# An antibody Fv against a Hyphomicrobiales DNA-packaging protein

Target, possibly a single domain of the protein: MTNIVTIVEAKAHLNITDDADDALISSKVEAAEAFVGRWTLLPLASMATVPADLRQAVLMLTGHFYENREATLVGVSADEVPFGVWDLINPHREWSF

Starting Fv, numbered sequentially along each chain: VH: EVQLVESGGGLVKPGGSLKLSCAASGFGFGYFDMSWVRQTPEKRLEWVAMIKHKGDKQYYPDSVKGRFTISRDNAKNTLYLQMSSLRSEDTAMYYCAREGQGGAFEYWGQGTLVTVSS VL: DIQMTQSPASQSASLGESVTITCLASQTIDDHLAWYQQKPGKSPQLLIYAADDLADGVPSRFSGSGSGTKFSFKISSLQAEDFVSYYCQQVYRGRSTFGGGTKLEIK

Backbone model:
Amino acid sequence: MTNIVTIVEAKAHLNITDDADDALISSKVEAAEAFVGRWTLLPLASMATVPADLRQAVLMLTGHFYENREATLVGVSADEVPFGVWDLINPHREWSF
Amino acid sequence: EVQLVESGGGLVKPGGSLKLSCAASGFGFGYFDMSWVRQTPEKRLEWVAMIKHKGDKQYYPDSVKGRFTISRDNAKNTLYLQMSSLRSEDTAMYYCAREGQGGAFEYWGQGTLVTVSS
Amino acid sequence: DIQMTQSPASQSASLGESVTITCLASQTIDDHLAWYQQKPGKSPQLLIYAADDLADGVPSRFSGSGSGTKFSFKISSLQAEDFVSYYCQQVYRGRSTFGGGTKLEIK
Repeated sequence: MTNIVTIVEAKAHLNITDDADDALISSKVEAAEAFVGRWTLLPLASMATVPADLRQAVLMLTGHFYENREATLVGVSADEVPFGVWDLINPHREWSF
Repeated sequence: EVQLVESGGGLVKPGGSLKLSCAASGFGFGYFDMSWVRQTPEKRLEWVAMIKHKGDKQYYPDSVKGRFTISRDNAKNTLYLQMSSLRSEDTAMYYCAREGQGGAFEYWGQGTLVTVSS
Repeated sequence: DIQMTQSPASQSASLGESVTITCLASQTIDDHLAWYQQKPGKSPQLLIYAADDLADGVPSRFSGSGSGTKFSFKISSLQAEDFVSYYCQQVYRGRSTFGGGTKLEIK
């Protein structure tokens, strides 16, 4: 299964230029993608093109997990998420009636 | 710590009105959809209202539509349920609940009791 | 609205046994199904969301399965604190309904 956000994109977002933390960063990307997908109406993997705001949410959350490394496997509480991430996810939680 | 605290319950006669409040703390209230759920004396759970995080859309089951109004004040971190034309079958413990992952209700308050009786 | 039929209404079992509770939806709800535990005098607590995902802090002896219209909830190796009430809930398209509940009693 292919990550939606690449390690290259994540490192660029974090301003990281070496490879020392690549495995750690990849695990945080996976955690961030999993978290965002639990809140969107459609799974990220089922989208033909992941919208730019969801991609940005994954990047912001990856950065949050990386800066707070001790907290950061599966199971991150919604209450630990930076509020700006919710502005990016919430448009993708709307049903059309 | 996420907390939801309901208030405003009490005894009311049929045809009466009552306004419930739910004070929220410990989370970004304006980012989450909120619901009211009631539990009857027979222990049946019934969803009775939902309001979107911005407060722009509200949903109700037919059993309370037209009689109950859900609202929120995001500046005060407070959810409301205005109930009117109350009936004996509206007697229940009323909970506020925060929508979580998968649309499930991840946090619930302790409830406020509404009794509709002559 | 979508009706949820939960069975059985009550179940007796012994410590260490396993039990299964079933919910049937009157139409497809995909995987939009939650399971709750409710202890006497307390509000419901979320155990499972999206049919089979454990909520944070929920012991692995709890599990869920199913999609579409038929859903199952299983408790393996029953502990004393598990002898309480359980409810399913559909959350399909923002309009929710609950099953009638199951009271689990110790033999």

The site combined helical residues, including R38, W39, D79, F83, W86 and N90, with loop residues such as L41 and the C-terminal R93, W95, S96 and F97. Nothing here was measured: all structures and binding effects were predicted by computation. Each mutant was built on, and compared with, the best design so far.

## The edge of CDR-H3, and CDR-L3

Heavy-chain Y107F removed the hydroxyl from a tyrosine that grazed target D79. Predicted affinity was about the same, and the substitution was dropped. The mutant could not be placed reliably on the target, so this result said little about the hydroxyl's role.

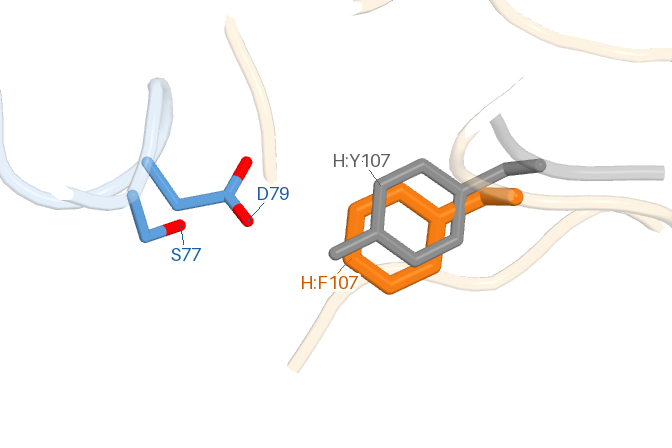
Heavy-chain Y107F near target S77 and D79, with the old side chain gray, the new one orange and target residues blue. Throughout, dashed lines are the polar contacts of just the one model drawn; some don't hold up in repeat predictions, and the text doesn't count them.

Light-chain R93T shortened an arginine that lay against target W95. Predicted affinity was higher, making this the best design so far. The threonine only brushed target S96, but contacts appeared elsewhere: light-chain G94 formed a backbone-to-backbone hydrogen bond with S96, heavy-chain M50 met F97, and the heavy-chain G100 backbone hydrogen-bonded to target R93. Removing a long, charged side chain may have let the target's tail settle closer.

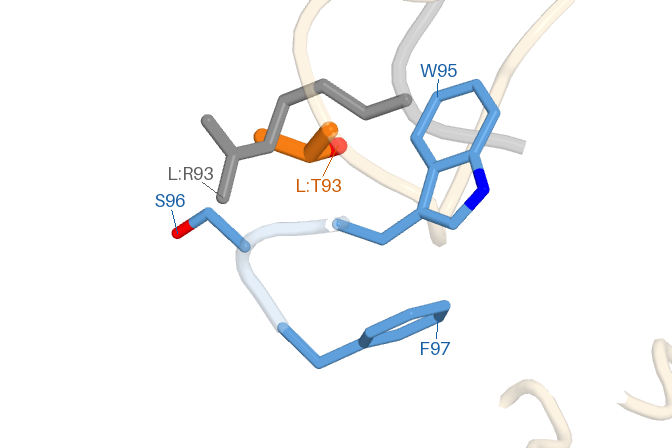
Light-chain R93T with target W95, S96 and F97.

## The heavy chain and the helices

Heavy-chain Q101N trimmed one methylene from a glutamine that hydrogen-bonded to target R38 and rested against R38 and W39. The substitution was predicted to destabilize the complex greatly and was discarded. No dependable pose emerged; perhaps the shorter amide could not reach the helix.

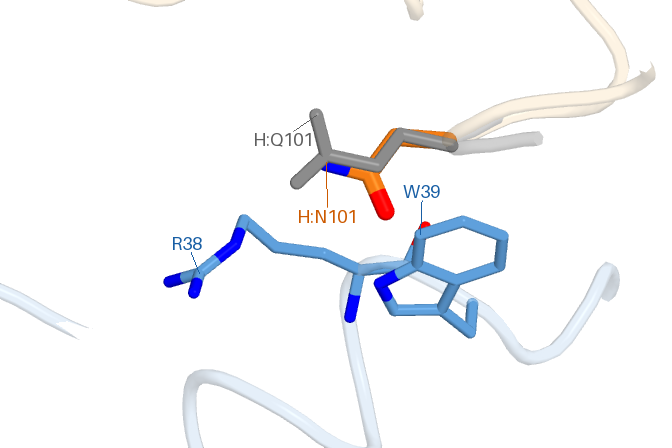
Heavy-chain Q101N, laid onto the earlier pose, with target R38 and W39.

Heavy-chain Y31D was paired with light-chain V91A. The tyrosine had covered target F83 and W86 while its backbone hydrogen-bonded to N90; the valine had only skimmed W95. Predicted affinity was far lower, and neither was kept. The binding mode became uncertain. A carboxylate would be a poor partner for two aromatic rings, but the valine substitution could also have contributed.

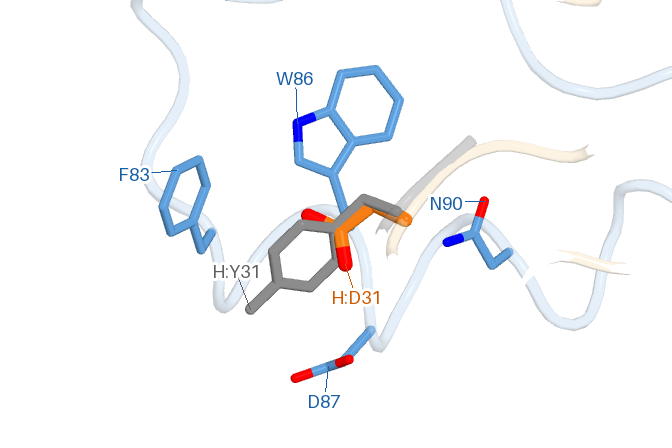
Heavy-chain Y31D, laid onto the earlier pose, with target F83, W86, D87 and N90.

## Around the target's loops

Light-chain R95S replaced an arginine that leaned on target F97. Predicted affinity hardly moved, so the best design so far stayed as it was. Serine kept only a faint contact with F97. Heavy-chain E99 gained a salt bridge to target R93 and packing against W95, while heavy-chain G100 lost its hydrogen bond, so gains and losses may have cancelled.

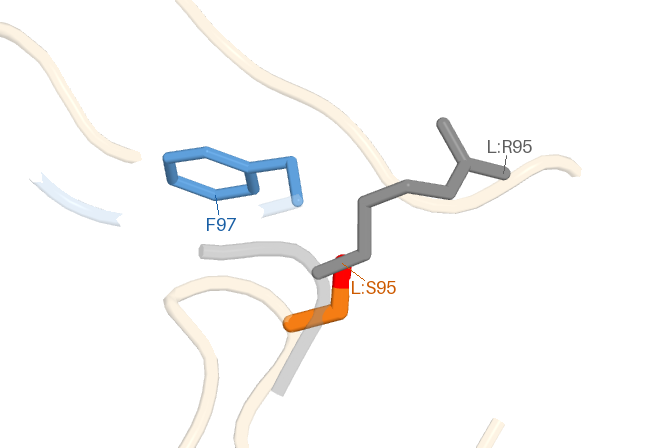
Light-chain R95S beside target F97.

Heavy-chain G100A added a methyl group where the backbone hydrogen-bonded to target R93. This was predicted to destabilize the complex severely and was rejected. The mutant had no convincing pose. Glycine fits tight spaces and adopts backbone angles that other residues resist, and either property might have mattered here.

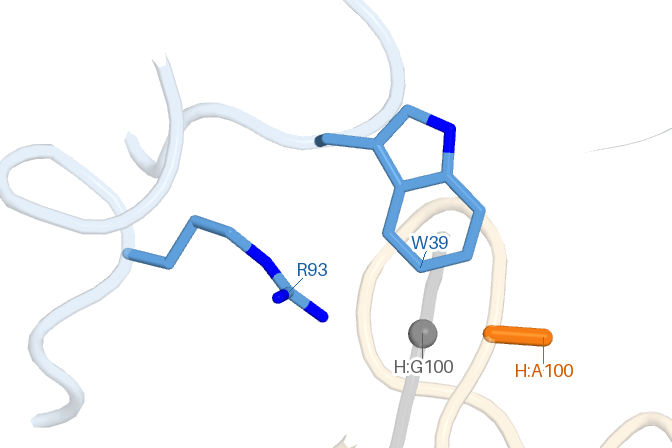
Heavy-chain G100A with target W39 and R93.

Light-chain H32F was combined with light-chain R95S. The histidine had made glancing contact with target L41, and the arginine had rested on F97. The pair was predicted to stabilize the complex greatly, and both were carried forward in the best design so far.

The phenylalanine now packed against L41, while the serine again just grazed F97. Heavy-chain E99 formed its salt bridge to target R93, and heavy-chain K52 came near that same positive charge. Heavy-chain Q101 exchanged its R38 hydrogen bond and W39 contact for packing on F35. Since R95S alone had been neutral, H32F probably drove the gain, a nonpolar ring suiting leucine better than histidine did. It may still have needed the serine alongside it.

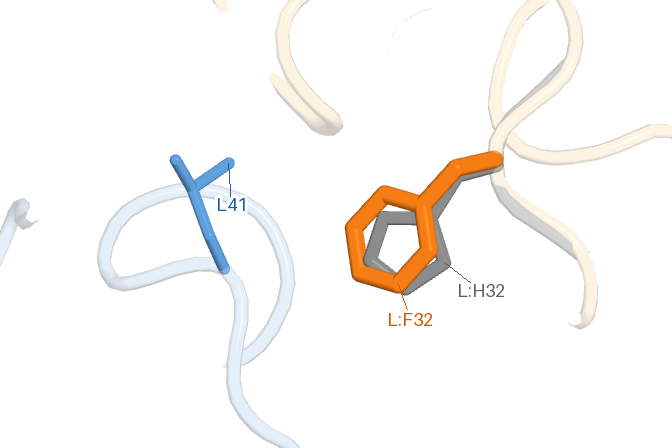
Light-chain H32F beside target L41, with the old binder laid onto the new pose.

## CDR-H3 and CDR-H1

Heavy-chain G103H put a ring on a glycine that lightly touched target R38, L41, R93 and W95. Predicted affinity fell steeply, and the glycine stayed. No trustworthy pose was found. With so many neighbors, this position probably had little room to spare.

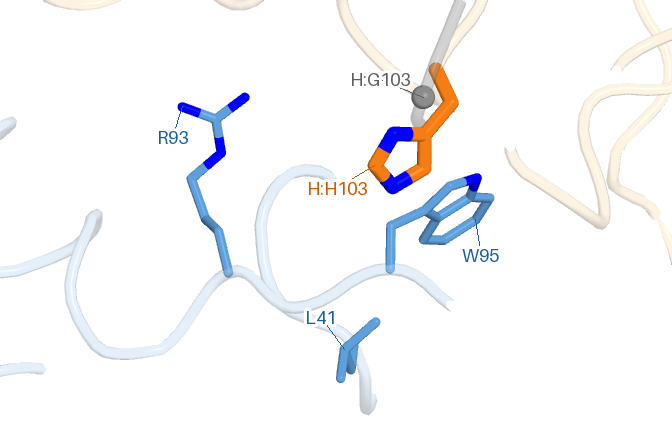
Heavy-chain G103H among target L41, R93 and W95.

Heavy-chain Y31F took the hydroxyl off the tyrosine that packed against target F83 and W86 and bonded to N90 through its backbone. The complex was predicted to be about equally stable, and tyrosine was retained. Phenylalanine preserved all these contacts, suggesting that the hydroxyl added little to the ring and backbone.

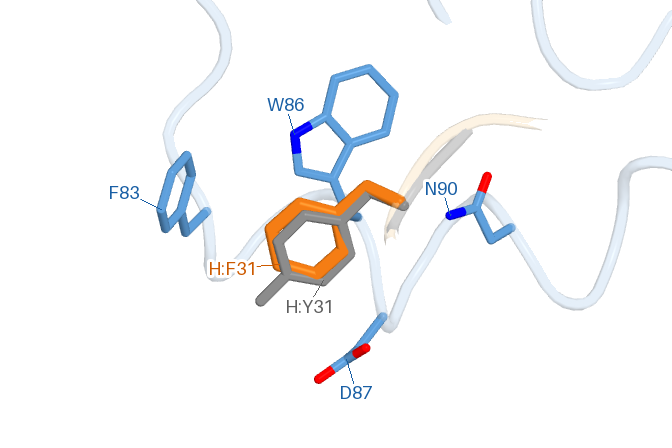
Heavy-chain Y31F with target F83, W86, D87 and N90.

Heavy-chain E99D and G103R together altered the glutamate paired with target R93 and the glycine bordered by R38, L41, R93 and W95. Predicted affinity was much lower, and both were set aside. The aspartate kept the salt bridge and met W95, and the arginine lay against L41 and W95. Heavy-chain K57 paired with target E94, and heavy-chain Q101 regained its R38 hydrogen bond but left F35. Heavy-chain G100 lost its bond to R93. In light of G103H, bulk at position 103 was the likelier cause, although this mutant did not isolate it.

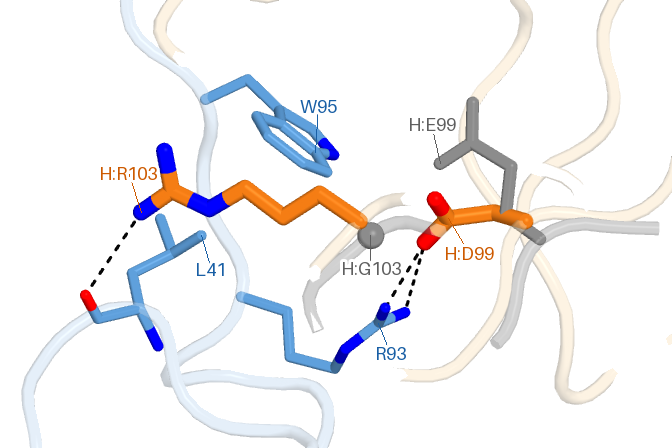
Heavy-chain E99D and G103R with target L41, R93 and W95.

Heavy-chain F32V shrank a ring nestled against target W39, A78 and W86. A large drop in predicted affinity followed, and the substitution was abandoned. The pose could not be established. Valine is hydrophobic too, but was probably too small to span both tryptophans.

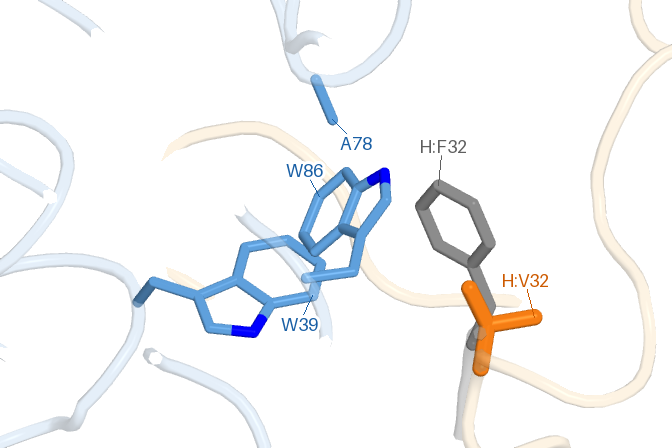
Heavy-chain F32V, laid onto the earlier pose, with target W39, A78 and W86.

## The contacts with target R38 and R93

Heavy-chain E99D and light-chain D53E changed the lengths of two acidic side chains, which formed salt bridges with target R93 and R38, respectively. Predicted affinity was essentially unchanged, and neither was adopted. Light-chain E53 kept its bridge. Heavy-chain D99 lost its own but packed against W95, which also gained a hydrogen bond from heavy-chain D33. The bridge at position 99 therefore seemed replaceable, strengthening the case against G103R in the earlier pair.

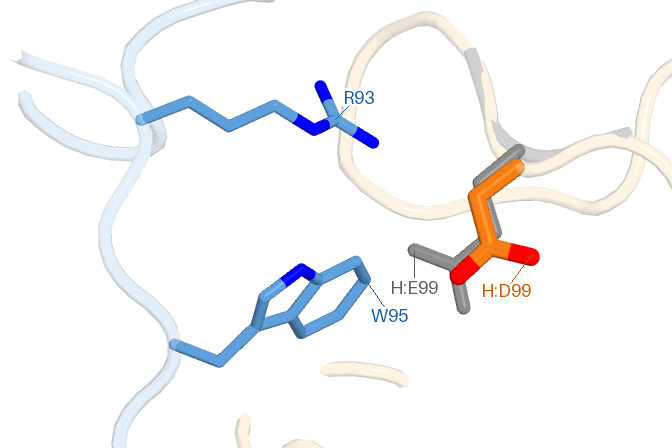
Heavy-chain E99D with target R93 and W95.

## CDR-H2 and the neighboring loops

Heavy-chain H53Y enlarged a ring that sat against target N90. It was predicted to destabilize the complex strongly, so histidine remained. Tyrosine still met N90, but heavy-chain G100 lost its bond to target R93, heavy-chain K52 moved away from that arginine, and heavy-chain Q101 returned from F35 to its earlier R38 and W39 contacts. The larger ring may have nudged the Fv out of position, though the local contact did not explain the loss.

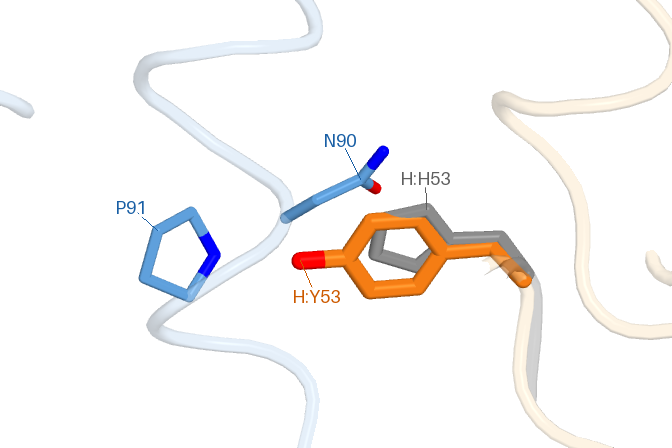
Heavy-chain H53Y with target N90 and P91.

Heavy-chain G100F and light-chain G94T replaced two glycines whose backbones hydrogen-bonded to target R93 and S96, respectively. Predicted affinity was far lower, and both glycines were kept. No credible pose was obtained. Because even alanine had been costly at heavy-chain position 100, phenylalanine there might have accounted for the loss, leaving the effect of G94T unknown.

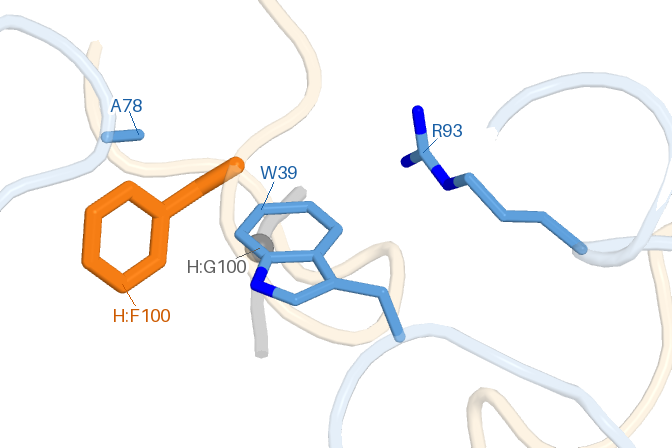
Heavy-chain G100F with target W39, A78 and R93.

Heavy-chain K52W replaced a lysine that hydrogen-bonded to the backbone of target R93 while lying near its positive side chain. Predicted affinity was lower, and the lysine stayed. Tryptophan made only slight contact with R93, and the bond between light-chain G94 and target S96 disappeared. Losing these hydrogen bonds apparently outweighed any relief of charge repulsion.

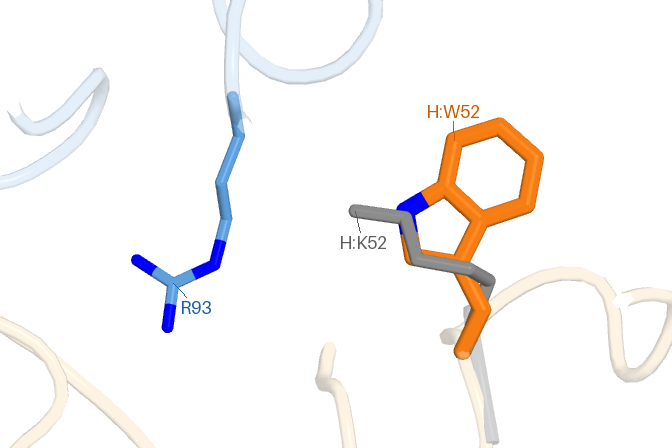
Heavy-chain K52W beside target R93.

## The whole interface

The best design overall carried light-chain H32F, R93T and R95S, with the heavy chain unchanged. Its predicted affinity was far higher than that of the starting Fv, and its modelled interface was of moderate confidence.

Final Fv: VH: EVQLVESGGGLVKPGGSLKLSCAASGFGFGYFDMSWVRQTPEKRLEWVAMIKHKGDKQYYPDSVKGRFTISRDNAKNTLYLQMSSLRSEDTAMYYCAREGQGGAFEYWGQGTLVTVSS VL: DIQMTQSPASQSASLGESVTITCLASQTIDDFLAWYQQKPGKSPQLLIYAADDLADGVPSRFSGSGSGTKFSFKISSLQAEDFVSYYCQQVYTGSSTFGGGTKLEIK

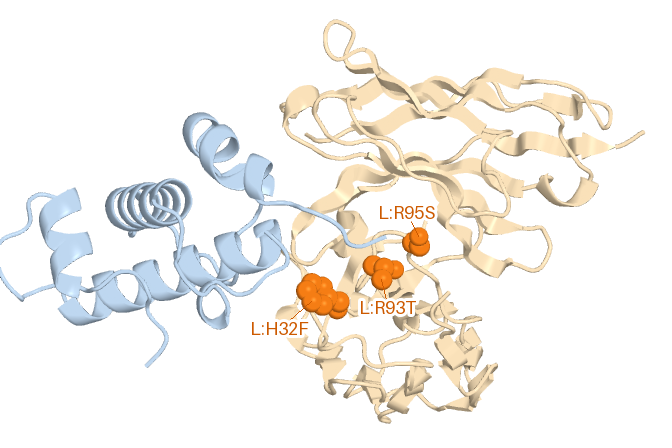
The final complex, with the target pale blue, the binder pale orange and side chains that differ from the start as orange spheres.

Against this target, the predictions favored aromatic rings on the hydrophobic patches: tyrosine or phenylalanine at heavy-chain 31 for F83 and W86, phenylalanine at heavy-chain 32 for W39 and W86, and probably phenylalanine at light-chain 32 for L41. Near the target's tail, they preferred threonine to arginine at light-chain 93 and accepted serine at light-chain 95, with heavy-chain W47, M50 and Y59 covering F97.

The final model also matched charges: light-chain D31 and D53 faced target R38, heavy-chain D33 and E99 faced target R93, and heavy-chain R98 faced target D79. Most of these pairs were never tested by substitution.

The predictions argued against adding side chains to heavy-chain G100 or G103, shortening heavy-chain Q101 or F32, and placing larger aromatics at heavy-chain K52 or H53.